# Minibinder variants against an Actinomycetes YCII-related domain-containing protein

Target sequence: MRYMVFINMAEDIGAPPRALVEAMGAEMTKLFAAGSMLDAGGLFTNTECTEVRLADGAVSVTDGPYAEAKEVIGGYAVIESRSHEEAVESAHRLIQIHRDHWPSWEGSVHVRRIAGPDEPPATSD

Starting binder: SLAEEFIAIVASGDAKRLHDILVENPGDIRYLVRRLVERKDKKLEAKLYDLLIEIAETGGPAFYPMAAATLALLGAFAQ

This is the structural model for those sequences.
């Protein structure tokens, strides 16, 4: 089963310590090598960030940065996991890496199962 | 080619140019890293490692997930 994973943090979180980047790279290396991480990357948060909204029959376009945003999506991954619980365990390890190497970091990791025509059925196998 | 440009940037140690080529070509990152690893040059791989750390430290909060993901591809392909 495939899961979409997003890492969210405060827009003004600052620069990561070297130890955080190295530890994230090492964990993700294991996941890529095992074939359980299919894709990953960063997402721009302050520039090249645009909302196109439909409300009350009207389209509006809003470029970032958004003065009212508390958190931004800073990165994404697509992972292969045997269950939602296993996918959540991967999110826990990412959070622990931040706690251990960047203790002032505050944010979240969200895990959502991908639905699509090529996904295996929800029941067994 | 884009792969030759990428490898030349890594060999030169230019973190700003590395940052710019990754930002401008995000869909090619996996391919570029694979082409670098195919050179079987451990000095180039070590240079890319250090440069990715440098751009994560200086590229702002949006870049550390991209830098970490690129570093992870380097580690996985080099195994």
């Amino acid at each position: 089963m495939r899961y979409m994973v997003f890492i969210n943090m405060a827009e003004d979180i600052g620069a990561p310590p070297r130890a955080l980047v190295e530890a994230m790279g090492a964990e993700m290396t294991k996941l890529f090598a095992a074939g359980s991480m299919l894709d990953a990357g960063g997402l721009f948060t302050n520039t090249e960030c645009t909302e196109v909204r439909l409300a009350d029959g009207a389209v509006s376009v809003t470029d970032g940065p958004y003065a009212e945003a508390k958190e931004v999506i800073g990165g994404y991954a697509v992972i292969e996991s045997r269950s939602h619980e296993e996918a959540v365990e991967s999110a826990h390890r990412l959070i622990q890496i931040h706690r251990d190497h960047w203790p002032s970091w505050e944010g979240s990791v969200h895990v959502r199962r991908i639905a699509g025509p090529d996904e295996p059925p929800a029941t067994s196998d | 080619s884009l792969a030759e440009e990428f490898i030349a940037i890594v060999a030169s140690g230019d973190a700003k140019r590395l940052h710019d080529i990754l930002v401008e070509n995000p869909g090619d990152i996996r391919y570029l890293v694979r082409r670098l690893v195919e050179r079987k040059d451990k000095k180039l791989e070590a240079k890319l490692y250090d440069l990715l750390i440098e751009i994560a430290e200086t590229g702002g909060p949006a870049f550390y997930p991209m830098a970490a993901a690129t570093l992870a591809l380097l580690g996985a392909f080099a195994q």

The site spanned a helical stretch of the target from Arg18 to Ala33, glycine-rich strands and nearby loops. The binder's fourth helix lay against target Arg18, Val21 and Glu22, while its fifth reached across both helix and strands. All structures and binding effects described here were computed, and none was measured in an experiment. Each mutant was compared with the parent sequence, the best design up to that point.

## Alanine 69 to phenylalanine

This swap was predicted to diminish binding. Binder Ala69 had rested on target Ala40, and the ring also reached Gly41. The added contact did not explain the setback.

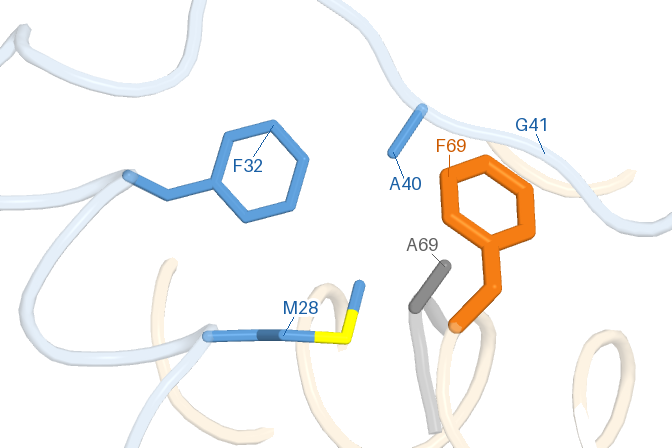
Alanine 69 to phenylalanine near target Ala40 and Gly41, with the old side chain gray, the new one orange and target residues blue. Only one of the repeated predictions is pictured each time, with dashes for its possible hydrogen bonds; some don't hold up in repeat predictions, and the text doesn't count them.

## Proline 61 to alanine, tyrosine 64 to aspartate, proline 65 to glutamine, leucine 71 to methionine

Predicted binding was far weaker, and the mutant could not be placed reliably. Binder Tyr64 had occupied a largely nonpolar pocket that included target Pro16, Leu20 and Trp102. Burying a charge there may have been costly, though no swap was isolated.

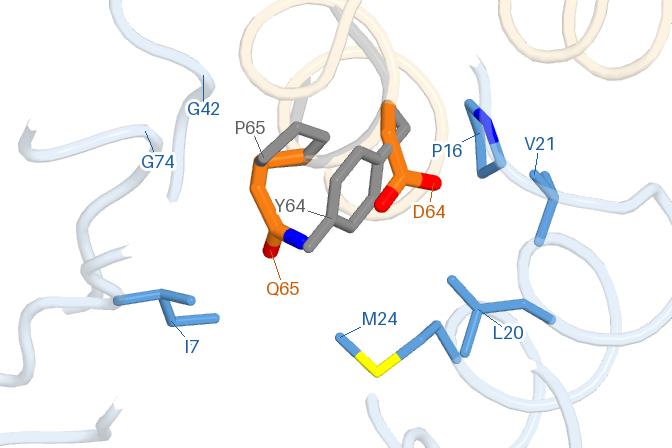
Tyrosine 64 to aspartate and proline 65 to glutamine, near target Leu20, Met24 and Gly74.

## Alanine 56 to tyrosine

Tyrosine was predicted to be very harmful here, leaving the binder's position uncertain. Binder Ala56 had sat against target Val21, probably with too little room for a ring.

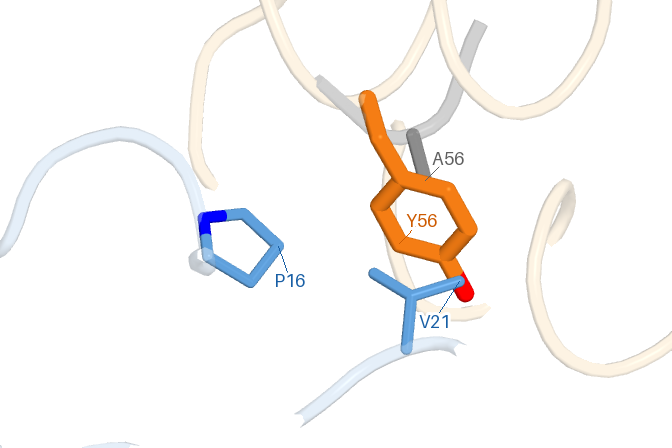
Alanine 56 to tyrosine, beside target Pro16 and Val21.

## Leucine 32 to phenylalanine

The swap was predicted to be harmless but offered no clear gain, so it was not kept. Neither side chain, on the binder's third helix, touched the target consistently.

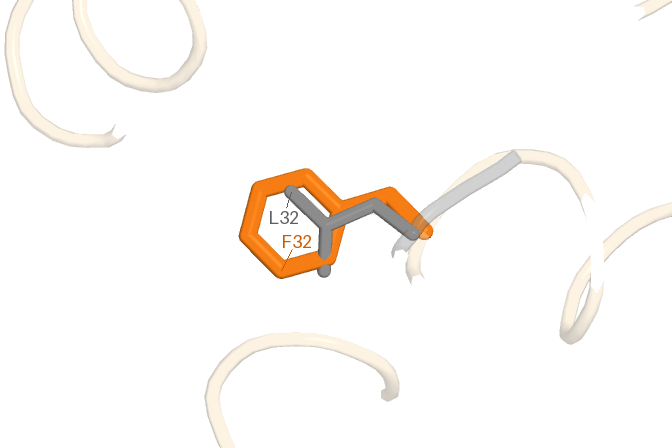
Leucine 32 to phenylalanine, with no target residue close enough to draw.

## Tyrosine 49 to glutamine, isoleucine 53 to threonine, tyrosine 64 to phenylalanine, leucine 71 to aspartate

Together these were predicted to diminish binding greatly, and no dependable complex emerged. Both binder tyrosines had formed hydrogen bonds to the target, while binder Ile53 and Leu71 had offered nonpolar surfaces to its helix. Any of these changes could have contributed.

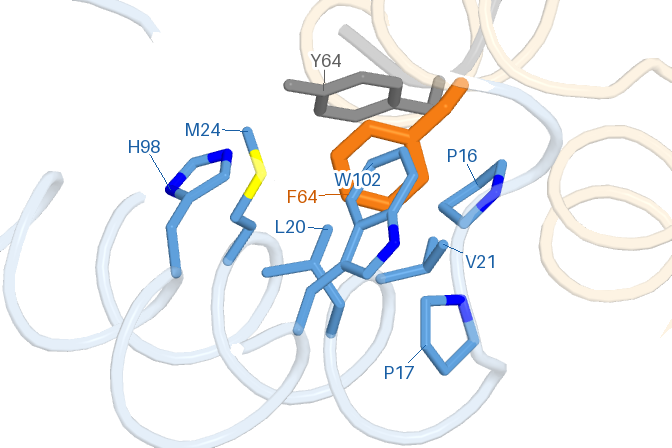
Tyrosine 64 to phenylalanine, overlaid on the parent's pose near target Leu20, His98 and Trp102.

## Alanine 69 to leucine

With leucine, predicted binding was much weaker and the pose unresolved. The spot against target Ala40 seemed to suit a small residue, although size alone could not explain why leucine fared worse than phenylalanine.

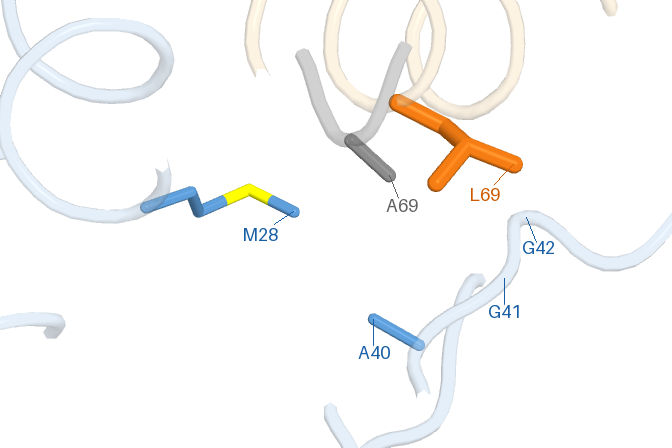
Alanine 69 to leucine, near target Met28, Ala40, Gly41 and Gly42.

## Glutamate 57 to glutamine

This swap was predicted to boost binding greatly, and it entered the parent sequence. Binder Glu57 had only grazed target Ala15, Pro16 and Arg18, whereas glutamine formed a hydrogen bond to the Pro16 backbone. An amide can donate a hydrogen bond to a carbonyl and a carboxylate cannot, which probably explained the gain.

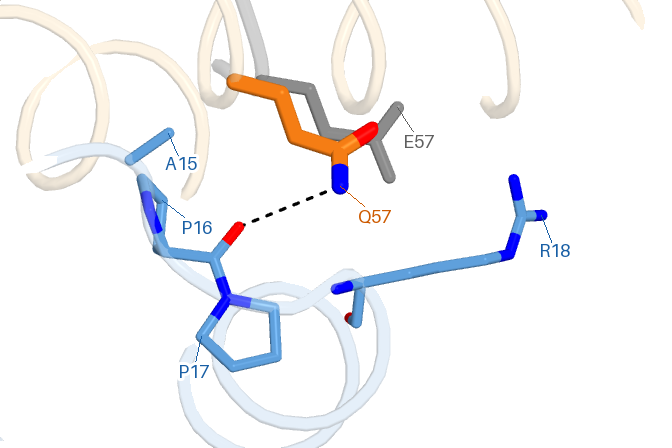
Glutamate 57 to glutamine, alongside target Ala15 through Arg18.

## Tyrosine 64 to methionine

Methionine was predicted to be harmful. It still met target Pro16, Leu20 and Met24, but lost the tyrosine's packing against Met9, His98 and Trp102 and its hydrogen bonds to His98 and Trp105. The flexible chain apparently filled only part of the pocket.

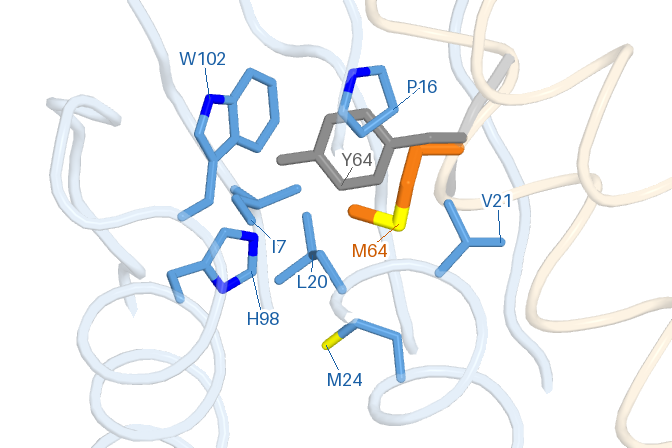
Tyrosine 64 to methionine, among target Pro16, Leu20, Met24 and His98.

## Isoleucine 53 to valine, proline 65 to aspartate, alanine 69 to leucine, alanine 72 to threonine

Predicted binding was far weaker for this mutant. Binder Val53 preserved the isoleucine's contacts, but Asp65 met target Gly42 instead of Gly74 and Gly75, and Thr72 lost touch with target Thr29. Binder Leu69, already unfavorable alone, scarcely reached target Ala40.

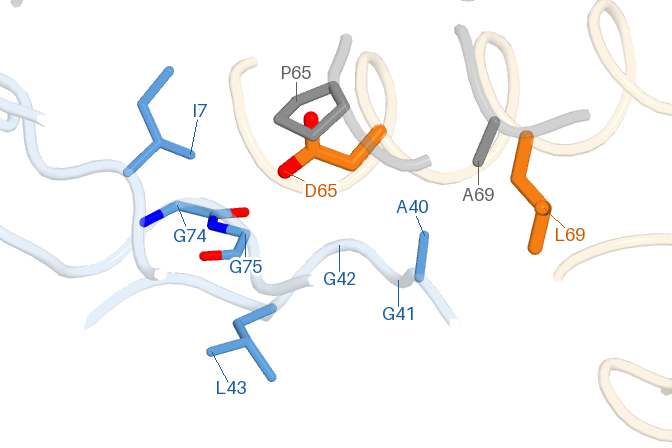
Proline 65 to aspartate and alanine 69 to leucine, near target Ala40, Gly42 and Gly74.

## Valine 23 to leucine, isoleucine 53 to tryptophan, alanine 62 to tyrosine, glycine 75 to threonine

The combination was predicted to be very harmful and gave no trustworthy pose. Binder Val23 and Ala62 had lain against the target loop at Phe44 and Leu43, and binder Ile53 against the target helix. Every swap added bulk, so crowding was a plausible cause.

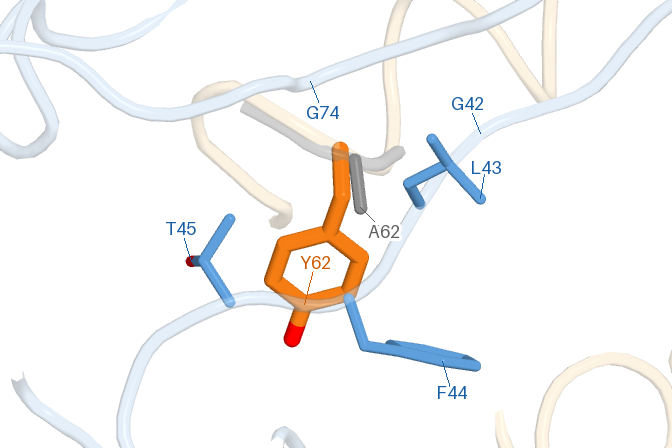
Alanine 62 to tyrosine, beside target Leu43, Phe44 and Thr45.

## Tyrosine 49 to lysine

Lysine was predicted to be helpful and was carried forward. It replaced the tyrosine's hydrogen bond to target Glu22 with a salt bridge while still leaning on that residue. This attraction seemingly outweighed repulsion from nearby target Arg18.

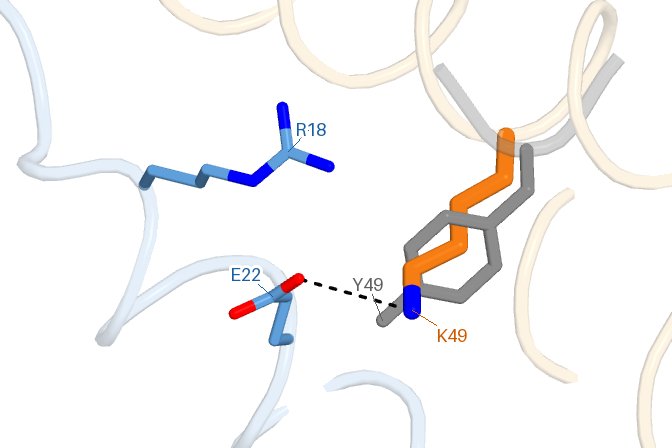
Tyrosine 49 to lysine, with target Arg18 and Glu22.

## Tyrosine 64 to phenylalanine

Removing the hydroxyl was predicted to diminish binding sharply. The ring stayed against target Pro16, Leu20 and Met24, but lost the hydrogen bonds to His98 and Trp105 and contact with Met9 and Trp102. Binder Pro61 lost its packing too, suggesting that the hydroxyl helped seat this end of the helix.

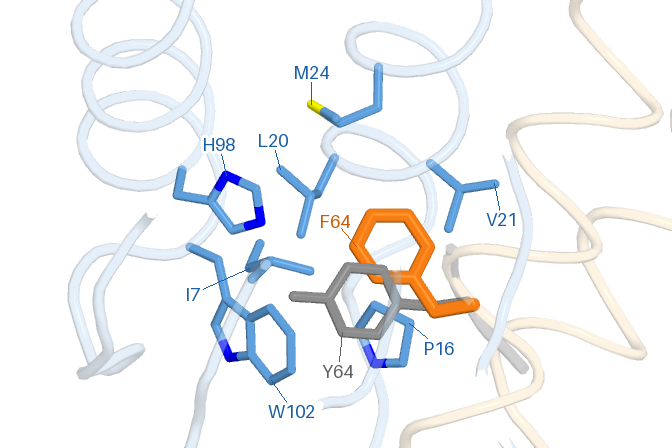
Tyrosine 64 to phenylalanine, among target Pro16, Leu20, Met24 and His98.

## Isoleucine 53 to alanine, proline 61 to alanine, alanine 68 to glutamine, alanine 72 to leucine

Here predicted binding was much weaker, with no clear placement of the binder. The swaps trimmed packing side chains at binder positions 53 and 61 and enlarged the alanines facing target Met24, Gly25 and Met28. Gaps, crowding or both may have been responsible.

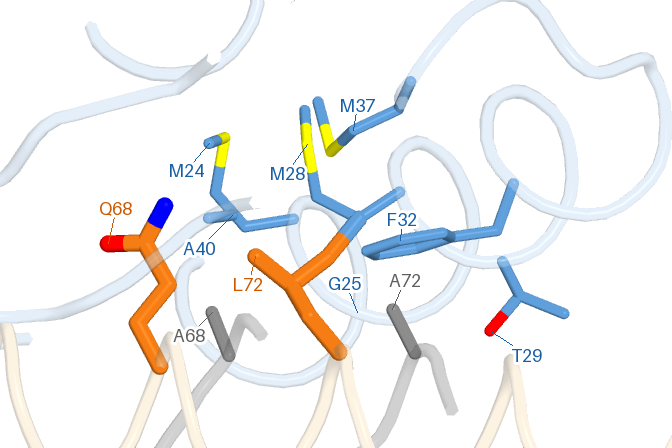
Alanine 72 to leucine and alanine 68 to glutamine, near target Met24, Met28 and Phe32.

## Tyrosine 64 to tryptophan

The larger ring was predicted to be very harmful. It retained most of the pocket contacts but lost target Met24 and the hydrogen bonds to His98 and Trp105. Every replacement modelled in this pocket lacked those bonds, pointing to a need for tyrosine's hydroxyl.

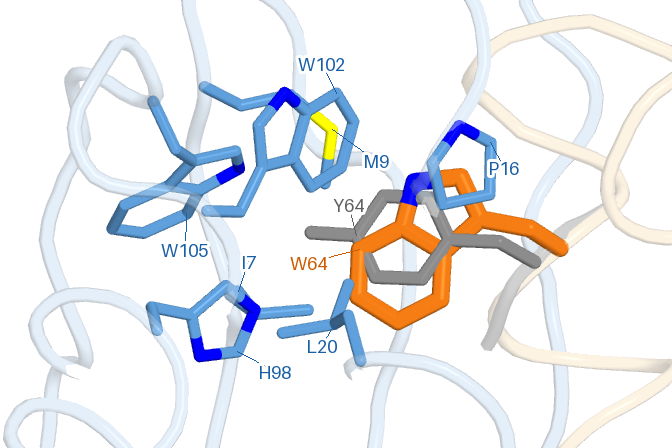
Tyrosine 64 to tryptophan, near target His98, Trp102 and Trp105.

## Proline 61 to tyrosine

Predicted binding was weaker with tyrosine. Proline had touched target Met9, Glu11 and Val72, while tyrosine packed more widely and formed hydrogen bonds to the backbone of target Met9, Val72 and Gly74. However, binder Tyr64 lost its bond to target Trp105 and binder Ala68 left target Met24, perhaps outweighing the local gains.

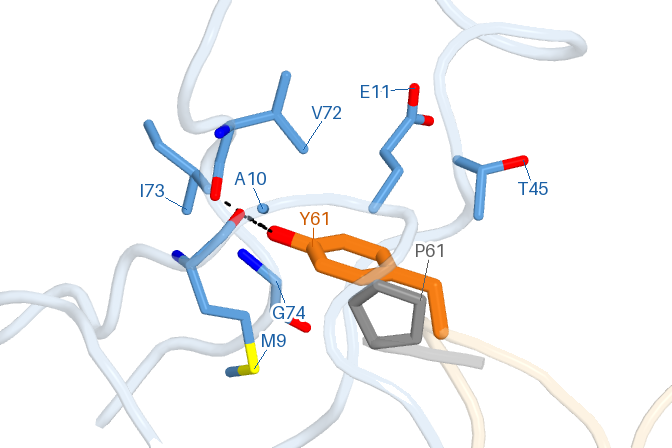
Proline 61 to tyrosine, beside target Met9, Glu11, Val72 and Gly74.

## Valine 23 to aspartate

This swap was predicted to diminish binding. Binder Val23 had rested against target Phe44, which aspartate hardly reached. A carboxylate was probably a poor partner for that nonpolar ring.

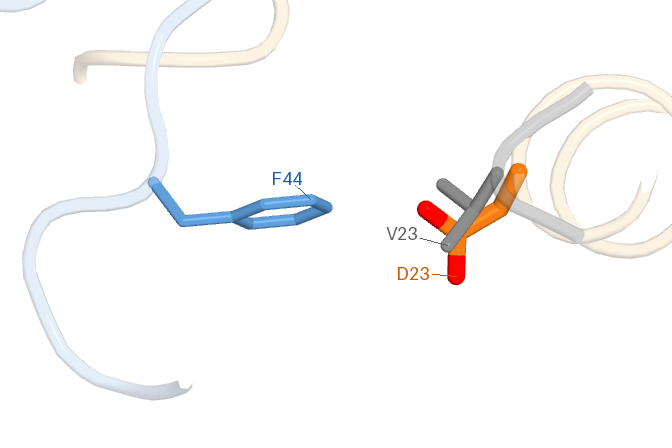
Valine 23 to aspartate, next to target Phe44.

## Aspartate 50 to glutamate, phenylalanine 63 to glutamate, proline 65 to phenylalanine, alanine 72 to glycine

Predicted binding was stronger, and the mutant became the parent sequence. Binder Phe65 kept the proline's contacts with target Gly74 and Gly75 and extended to Ile7 and Met9, plausibly filling space left open by the glycines. Binder Glu50 maintained the salt bridge to target Arg18, Glu63 largely withdrew from target Phe44, and Gly72 retained only the backbone hydrogen bond to target Thr29. No swap could be credited individually.

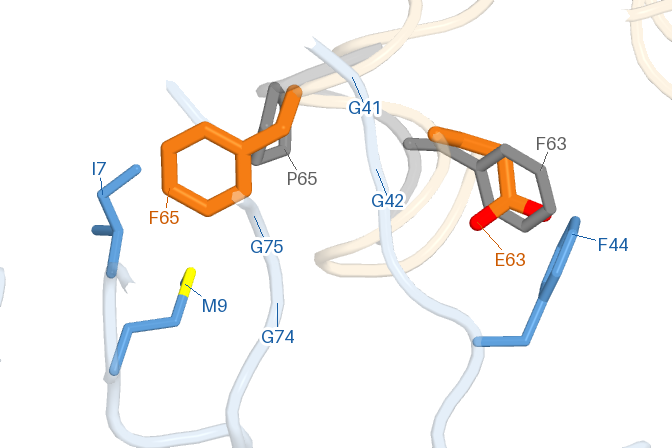
Proline 65 to phenylalanine and phenylalanine 63 to glutamate, near target Ile7, Met9, Phe44 and Gly74.

## Arginine 30 to tyrosine, alanine 56 to isoleucine, alanine 62 to leucine, glycine 72 to histidine

These swaps were predicted to be very harmful, and the modelled complex was unreliable. They removed the arginine that had hydrogen-bonded to the backbone of target Leu38 and added bulk opposite target Val21, Leu43 and Thr29, where space was probably limited.

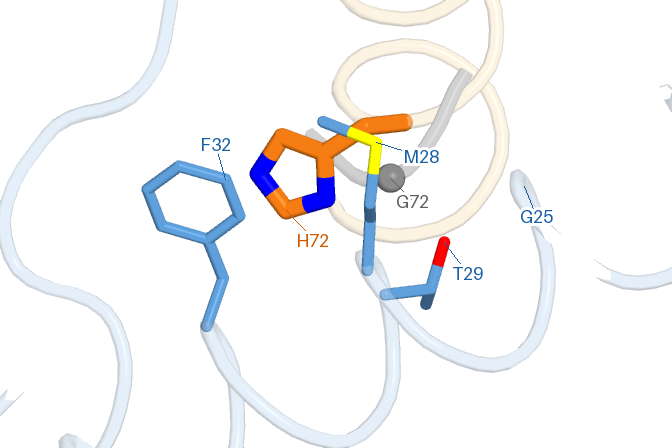
Glycine 72 to histidine, near target Gly25, Met28, Thr29 and Phe32.

## The final design and what the target favored

The best design carried Lys49, Glu50, Gln57, Glu63, Phe65 and Gly72, and its predicted binding was far stronger than that of the starting binder.

Final binder: SLAEEFIAIVASGDAKRLHDILVENPGDIRYLVRRLVERKDKKLEAKLKELLIEIAQTGGPAEYFMAAATLGLLGAFAQ

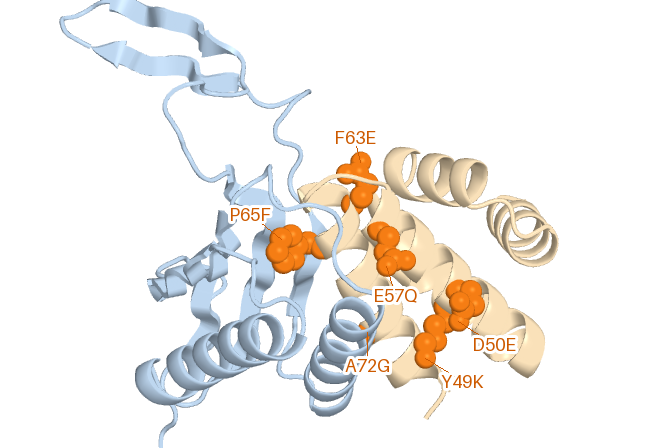
The final complex, with the target pale blue, the binder pale orange and side chains that differ from the start as orange spheres.

The predictions favored tyrosine at binder position 64, with its ring among target Pro16, Leu20 and Trp102 and a hydrogen bond to His98. On the fourth helix, they favored a hydrogen-bond donor at 57 for the target Pro16 backbone and a positive charge at 49 for target Glu22. A nonpolar residue at 23 suited target Phe44. The best design also kept an acid at 50 opposite target Arg18 and placed an aromatic ring at 65 over the target strands, though that ring was supported only as part of a combination.

The predictions disfavored replacing binder Tyr64 or putting bulky residues at 56, 61 and 69. Larger residues at 62, 68 and 72 also fared poorly, but were tried only alongside other swaps. Extra contacts alone did not ensure stronger predicted binding.